Refining a helical minibinder against a HEPN domain protein

The target is a HEPN domain-containing protein from the FCB group of bacteria, possibly one domain of a longer chain: MLVRQWISRAENDLLHVRNTLAAQEIPWDTICFHSQQAAEKYLKAVLVFYAQPVPRTHDLEHLLGMVGQWIPQIQAQREALRWLTTFAVASRYPVETVEVADEPQGRRSLDIAQAIRRDCRAYLMELEPTLFDQSTAPPASCPSSSA

The starting binder has 86 residues: MVIEAIHRLYRRFSSGEQAQALRQAFRSKTFRRAVRALNQDISRGDFDEFERRAREIIAEMDDPDAREVLEAFVEELREEYREAQQ

A model of the two together, with the target as the first chain:
Amino acid sequence: MLVRQWISRAENDLLHVRNTLAAQEIPWDTICFHSQQAAEKYLKAVLVFYAQPVPRTHDLEHLLGMVGQWIPQIQAQREALRWLTTFAVASRYPVETVEVADEPQGRRSLDIAQAIRRDCRAYLMELEPTLFDQSTAPPASCPSSSA
Amino acid sequence: MVIEAIHRLYRRFSSGEQAQALRQAFRSKTFRRAVRALNQDISRGDFDEFERRAREIIAEMDDPDAREVLEAFVEELREEYREAQQ
């Protein structure tokens, strides 16, 4: 299911962030990049959920404009997502001015991605809870008879 | 099942005012709670409760555009359930 694939890929980006935060030397630009990617993929998951076109873009404000048609409260994140878009440096198109990401920028990037994740998951779970059963849950410890 | 029903709905409501009505309905928290309750009935295999609840929720829906969307959604969800029983 394509919606689950977008969610899973977004969770993989956040897994990268968690692993990077556990490193002895934290590359904050990597935190920012994966945070941007996680937010992007969650917004795209909502579009796929509603059978909307998924544009080939890293522009989170553009994606937010589309997603806001379904989740109007998420529009409060517009300025944050415009800012976060600047860290889509994994694209092959260089940014004319590149600032080296620092810890405050990395933590802000992650906070924004987590807010988008919470809003998108709450919204989708309200409609289709089975989206988050097996494909998005860590399998680390599964009791035989209880959750 | 909700996802497939939504996708079938969007193919039916592919343009214009109907596509807007679909988006507007799903923006409403009341509408989304109705969709969840119906989806829970189907997930539990309680088709009799699904039908009873759908009739009640549709009758209580004040917005005629939202009612039309909900009726179409229930029809698509019913079809998805029927196909799953085959």

The site is largely helical and has an oily middle, made of the target's F49, Y50, W70, Y123, L127 and L131. The binder covers it with three helices. From helix 1, I3 and I6 lie against the target's F49, and H7 hydrogen bonds to the backbone of V48 and F49. From helix 2, F26 sits among the target's Y50, W70 and L127, with R23 and R27 around W70. Helix 3 runs along the target's E126, L127 and E128, a stretch where two acids flank a leucine.

Every structure and effect here is computed by modelling and comparing interfaces, not measured. Each round makes one or two replacements in the template, meaning the best design so far. Replacements are always in the binder.

Round 1. I6→D changes a helix 1 isoleucine that rests against the target's F49 and Y50. The replacement is predicted to diminish binding. The variant cannot be placed reliably on the target, so its contacts are unknown. Most likely the aspartate is a poor match for two aromatic rings: it offers less nonpolar surface, and burying its charge would mean shedding water with no opposite charge to compensate. The template keeps I6.

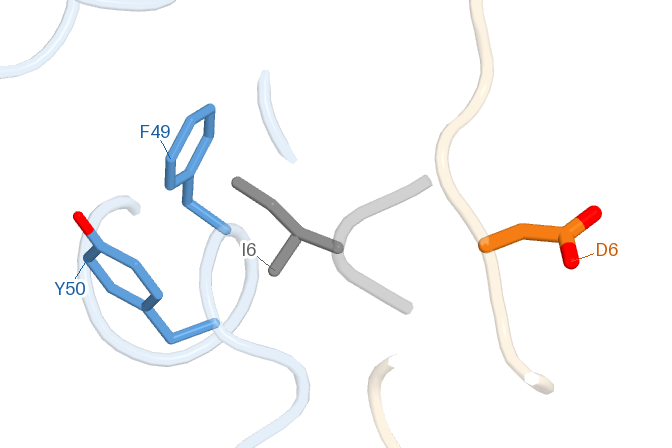
I6→D beside the target's F49 and Y50, with the variant laid onto the template's pose, the old side chain gray, the new one orange and target residues blue. In every panel, a dashed line is a polar contact in that particular model; some don't hold up in repeat predictions, and the text doesn't count them.

Round 2. R27→P falls in helix 2, where the arginine lies across the target's Q69, W70 and P72. Binding is predicted to diminish, and R27 stays. Again no dependable complex emerges. Proline lacks the backbone NH that helical hydrogen bonding uses, and its ring restricts the chain, so it may distort the helix right beside the well-embedded F26.

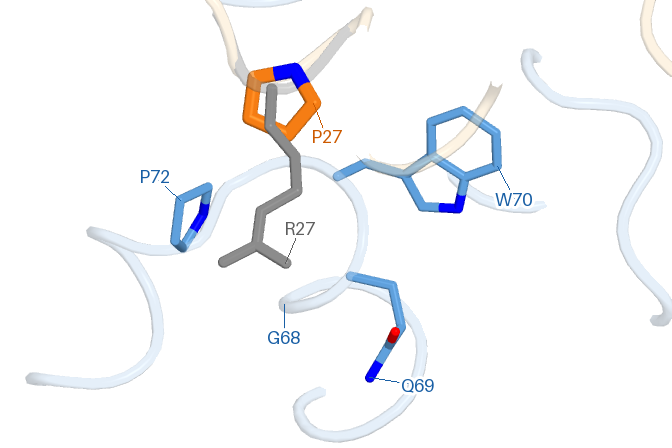
R27→P near the target's G68, Q69, W70 and P72, with the variant laid onto the template's pose.

Round 3. R32→M replaces a helix 3 arginine that touches the target's Y123 and L127 and forms a salt bridge with E126. The prediction is for diminished binding, so the template is unchanged. The variant's position on the target is uncertain. Methionine can imitate the long, greasy stem of arginine but not its charged tip, which makes the missing partner for E126 the likely cost.

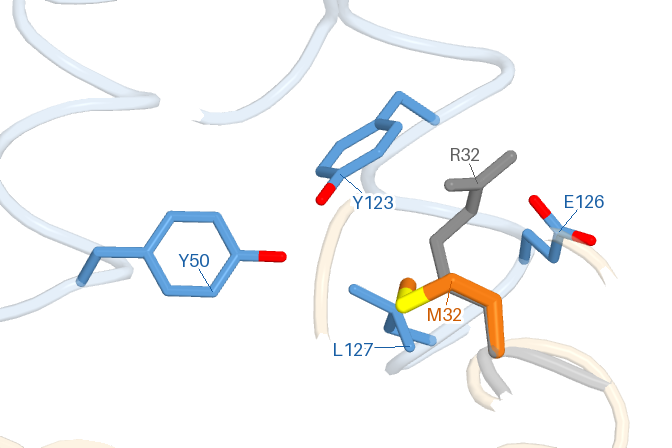
R32→M with the target's Y50, Y123, E126 and L127, the variant being laid onto the template's pose.

Round 4. R36→M acts one turn further along helix 3, on an arginine that leans against the target's E126. This is predicted to diminish binding and is not kept. There is no trustworthy model of the new contacts. Even without a salt bridge, a positive side chain next to a glutamate can be attracted to it, and neutral methionine presumably forfeits that attraction.

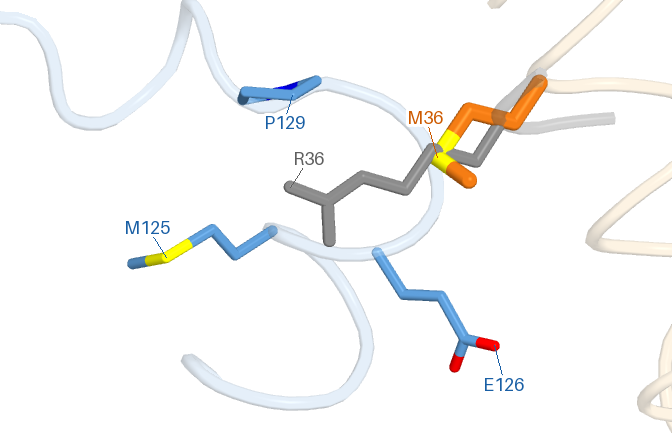
R36→M next to the target's M125, E126 and P129.

Round 5. S43→R alters a serine late in helix 3 that has no consistent contact with the target. The replacement is predicted to boost binding, and the variant becomes the template. The new arginine reaches the target's T130. Elsewhere, the binder's R36 gains a hydrogen bond to the backbone of E126, while its Y10 stops resting on the target's Q52. A long side chain probably spans a gap that serine cannot, and it brings positive charge toward the target's acidic E128.

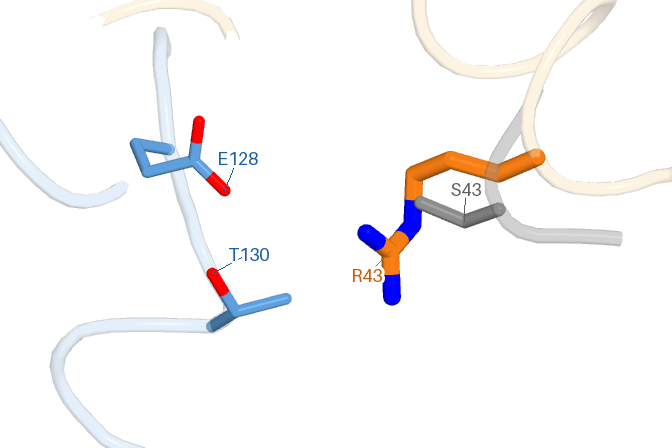
S43→R with the target's E128 and T130.

Round 6. R23→Y exchanges a helix 2 arginine that, in the template, hydrogen bonds to the target's Q69 and lies against W70. Predicted binding diminishes sharply, and the template stands. The variant has no reliable placement. An aromatic ring might seem a natural neighbour for tryptophan, but tyrosine is broad and stiff, and it may not fit where a flexible arginine can bend aside.

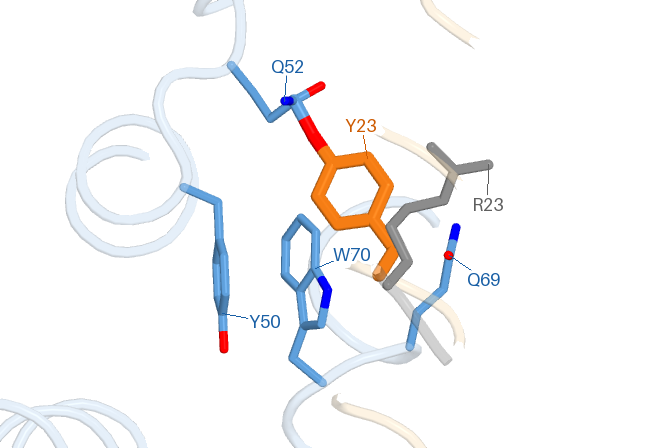
R23→Y among the target's Y50, Q52, Q69 and W70.

Round 7. F47→L changes a phenylalanine in helix 4 that makes no regular contact with the target. It is predicted to diminish binding greatly, so F47 is retained. The complex can no longer be modelled with confidence, and interface contacts do not explain why. One possibility is that the ring helps brace the binder's own helices, and the smaller leucine supports them less well.

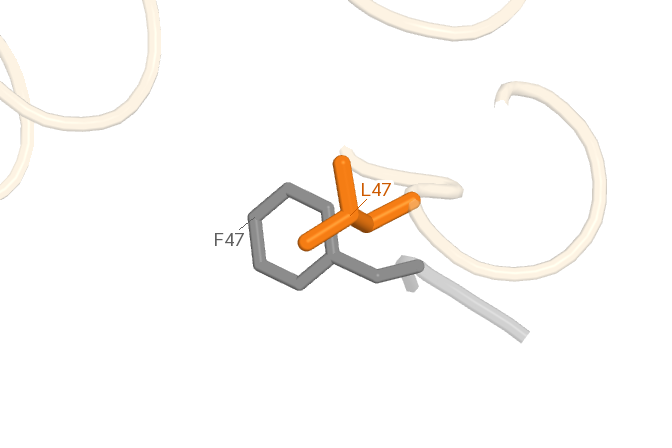
F47→L, with no target residue close enough to be drawn.

Round 8. Y10→A and R23→P are made together. In helix 1, Y10 lies against the target's Y50 and A51, and in helix 2, R23 still meets Q69 and W70. The pair is predicted to boost binding greatly, and both replacements enter the template. A10 only grazes the target's Y50 and A51, while P23 sits against Q69 and W70. The binder's L22 now reaches W70 and its V2 rests on E128, although R36 loses its hydrogen bond to the E126 backbone. Trimming two large side chains may let the helices settle closer around W70, and proline supplies a compact nonpolar surface for the tryptophan. That would fit the trouble with tyrosine in round 6, but neither replacement is tried alone, so the credit cannot be divided.

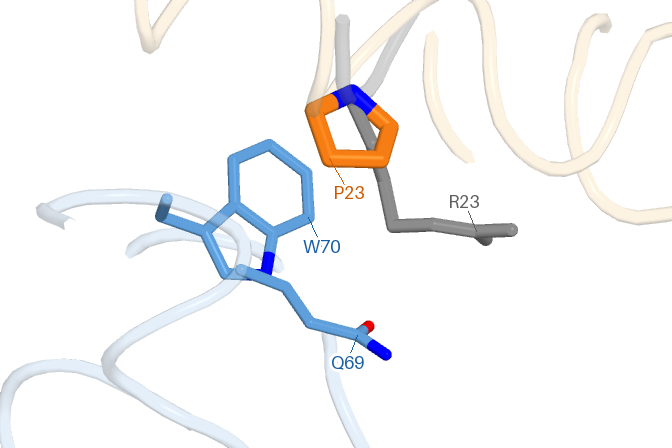
R23→P beside the target's Q69 and W70.

Round 9. E80→V replaces a glutamate in helix 5, away from the interface. A boost in binding is predicted, and V80 is carried forward. The valine does not engage the target either, but on helix 3, R36 recovers its hydrogen bond to the target's E126 backbone and R43 picks up contact with T130. The effect appears indirect. Removing a negative charge could suit an acidic site, or valine could subtly shift the helices, but the contacts do not establish a cause.

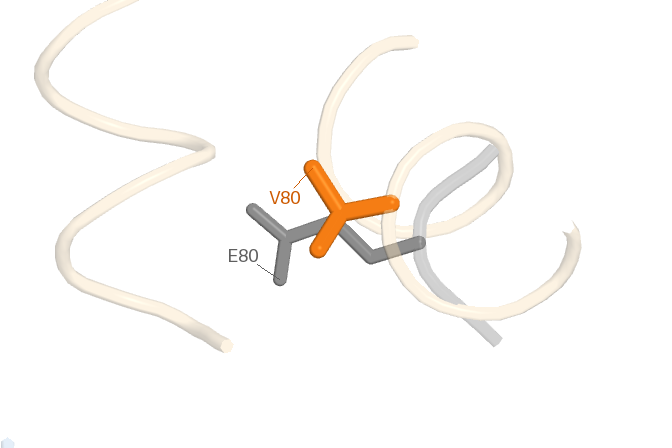
E80→V, with the old binder laid onto the new pose and no target residue near enough to show.

Round 10. S15→G changes the loop between helices 1 and 2, where the serine has no lasting contact with the target. Predicted binding is essentially unchanged, and the template keeps its serine. Glycine also stays clear of the target. It gives a backbone extra freedom, which this loop seems to tolerate without benefit.

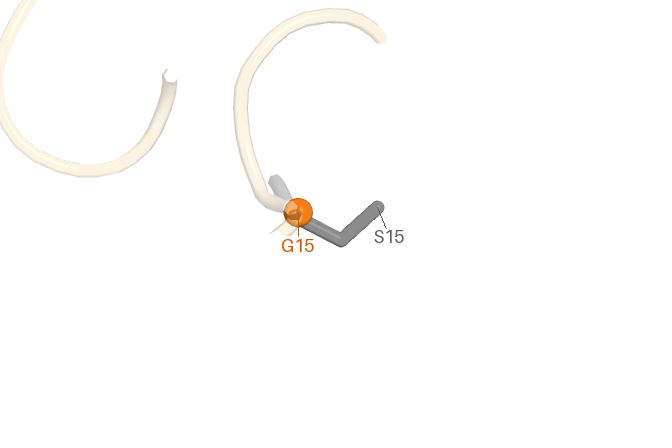
S15→G, with no target residue within drawing range.

Round 11. R27→Q is paired with R44→A. R27 hydrogen bonds to the backbone of the target's Q69 and lies along Q69, W70 and P72, whereas R44, on helix 3, has no consistent target partner. Together they are predicted to leave binding about the same, and neither is adopted. Q27 preserves the hydrogen bond and the contacts with Q69 and P72 but gives up W70, and A44 stays off the target. A backbone carbonyl can accept a hydrogen bond from a neutral amide, so position 27 may not need a charge.

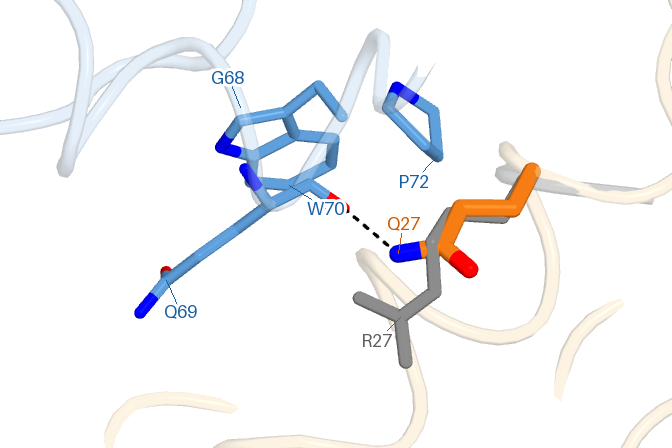
R27→Q near the target's G68, Q69, W70 and P72.

Round 12. R32→M returns, now in a template where R32 touches the target's E126 and L127 and still makes the salt bridge to E126. Binding is predicted to diminish steeply, and the arginine remains. This time the contacts can be read: M32 lies against the target's Y123 and L127, but the salt bridge is gone. R36 also loses its hydrogen bond to the E126 backbone, and R43 leaves T130. Together with round 3, this suggests that the charge pair holds helix 3 in place in a way that nonpolar contact alone does not.

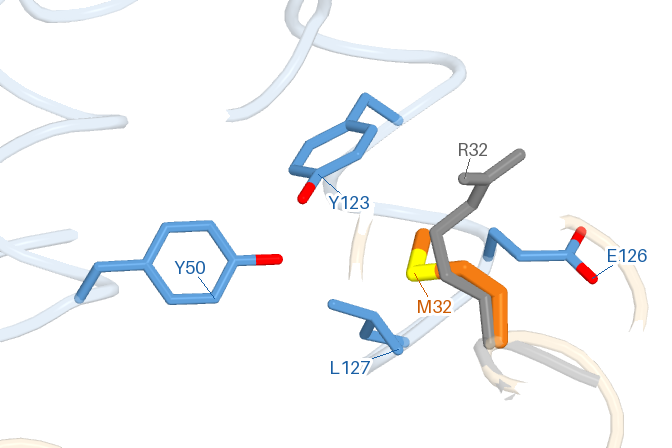
R32→M among the target's Y50, Y123, E126 and L127.

Round 13. Q20→E and R27→A both fall in helix 2. Q20 just brushes the target's Q69, while R27 has its hydrogen bond to the Q69 backbone and its contacts with Q69, W70 and P72. The predicted effect on binding is negligible, so the template stays. E20 has no regular target contact, and A27 only skims Q69 and W70. Other contacts rearrange. The binder's P23 trades its contact with Q69 for a backbone hydrogen bond to W70, H7 trades its bond to the F49 backbone for contact with V48, L22 leaves W70, and R36 forms a salt bridge with E126. These gains and losses may cancel. Since alanine is tolerated, at least in this pairing, the result in round 2 probably owes more to proline's backbone than to the absent arginine.

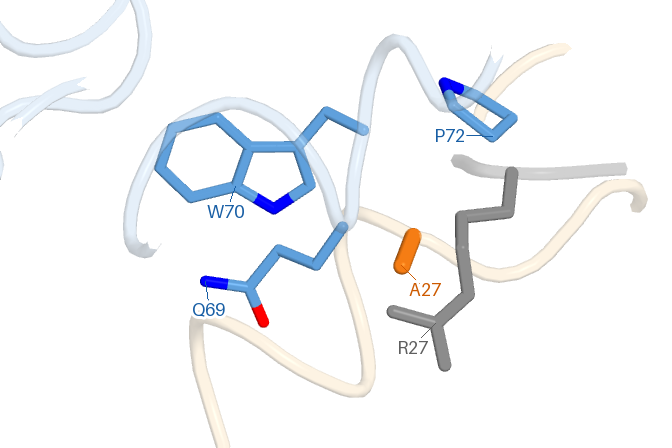
R27→A with the target's Q69, W70 and P72.

Round 14. A19→Q lengthens a helix 2 side chain that does not consistently meet the target. Binding is predicted to hold level, and A19 is kept. The glutamine finds no target partner either. Both residues are comfortable in helices, so there is probably little to gain or lose.

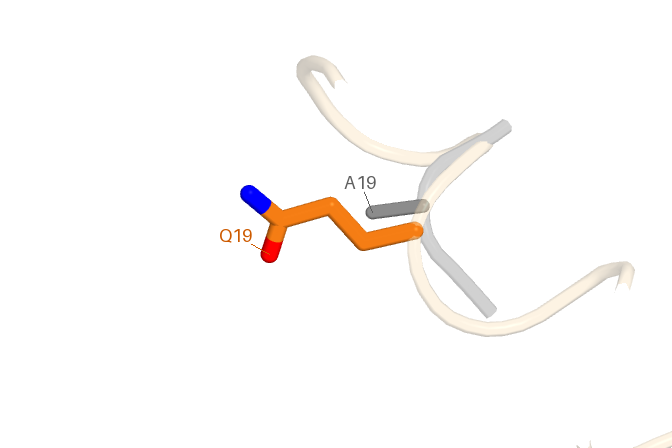
A19→Q, with no target residue close enough to appear.

Round 15. R27→H puts a ring in place of the arginine that bonds to the target's Q69 backbone and rests on Q69, W70 and P72. This is predicted to diminish binding, and the template is left alone. Histidine makes the same set of contacts, so they do not account for the loss. Its rigid ring may fit less comfortably than a flexible arginine or glutamine or a small alanine.

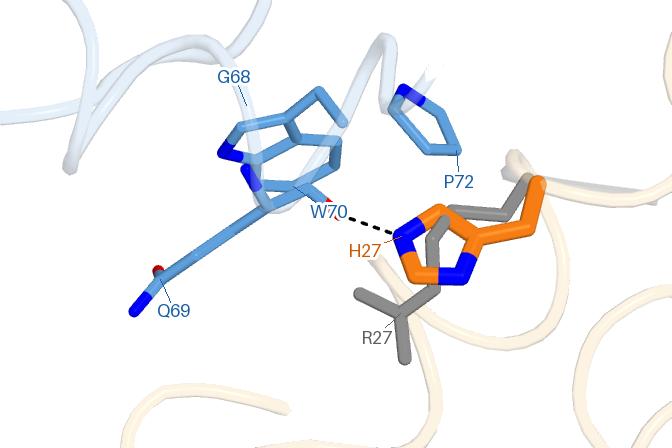
R27→H beside the target's G68, Q69, W70 and P72.

Round 16. R36→E reverses the charge of the helix 3 residue that leans on the target's E126 and hydrogen bonds to its backbone. The replacement is predicted to diminish binding severely and is dropped. E36 puts a negative charge close to E126, and the binder's R43 loses contact with T130. Glutamate cannot donate the hydrogen bond, and repulsion probably pushes helix 3 away. With round 4, this points to a preference for positive charge here.

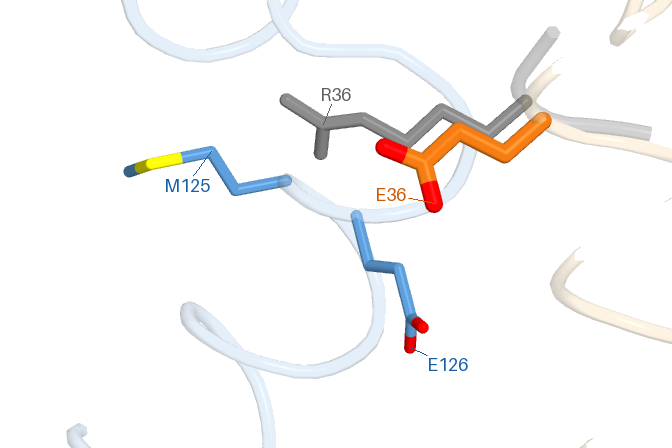
R36→E next to the target's M125 and E126.

The best design is the template from round 9, carrying Y10→A, R23→P, S43→R and E80→V. Its sequence is: MVIEAIHRLARRFSSGEQAQALPQAFRSKTFRRAVRALNQDIRRGDFDEFERRAREIIAEMDDPDAREVLEAFVEELREVYREAQQ

It is predicted to bind much better than the starting design, and its interface is modelled with confidence. In this complex, R43 both touches the target's T130 and forms a salt bridge with E128.

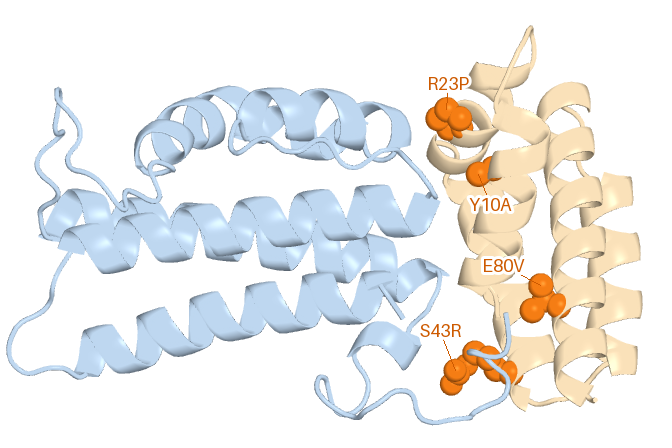
The whole final complex, with the target pale blue, the binder pale orange and the side chains that differ from the start shown as orange spheres.

The predictions favor a binder that covers this target's oily middle with nonpolar side chains and meets its acidic edge with positive ones. The middle is served by I3 and I6 at the target's F49, F26 among Y50, W70 and L127, and V35 at L127, with H7 and N39 adding hydrogen bonds. Of these, only position 6 is varied, and aspartate there is disfavored. Near the target's W70, the models prefer the compact pair of A10 and P23, with L22 joining in, and disfavor tyrosine at 23. Position 27 tolerates glutamine or alanine in the pairings tried, but proline and histidine are best avoided.

Along the target's E126 to T130, the predictions favor arginine at binder positions 32, 36 and 43, and argue against methionine at 32 or 36 and especially against an acid at 36. Away from the interface, they favor keeping F47 and placing valine at 80, while the replacements at 15 and 19 make little difference.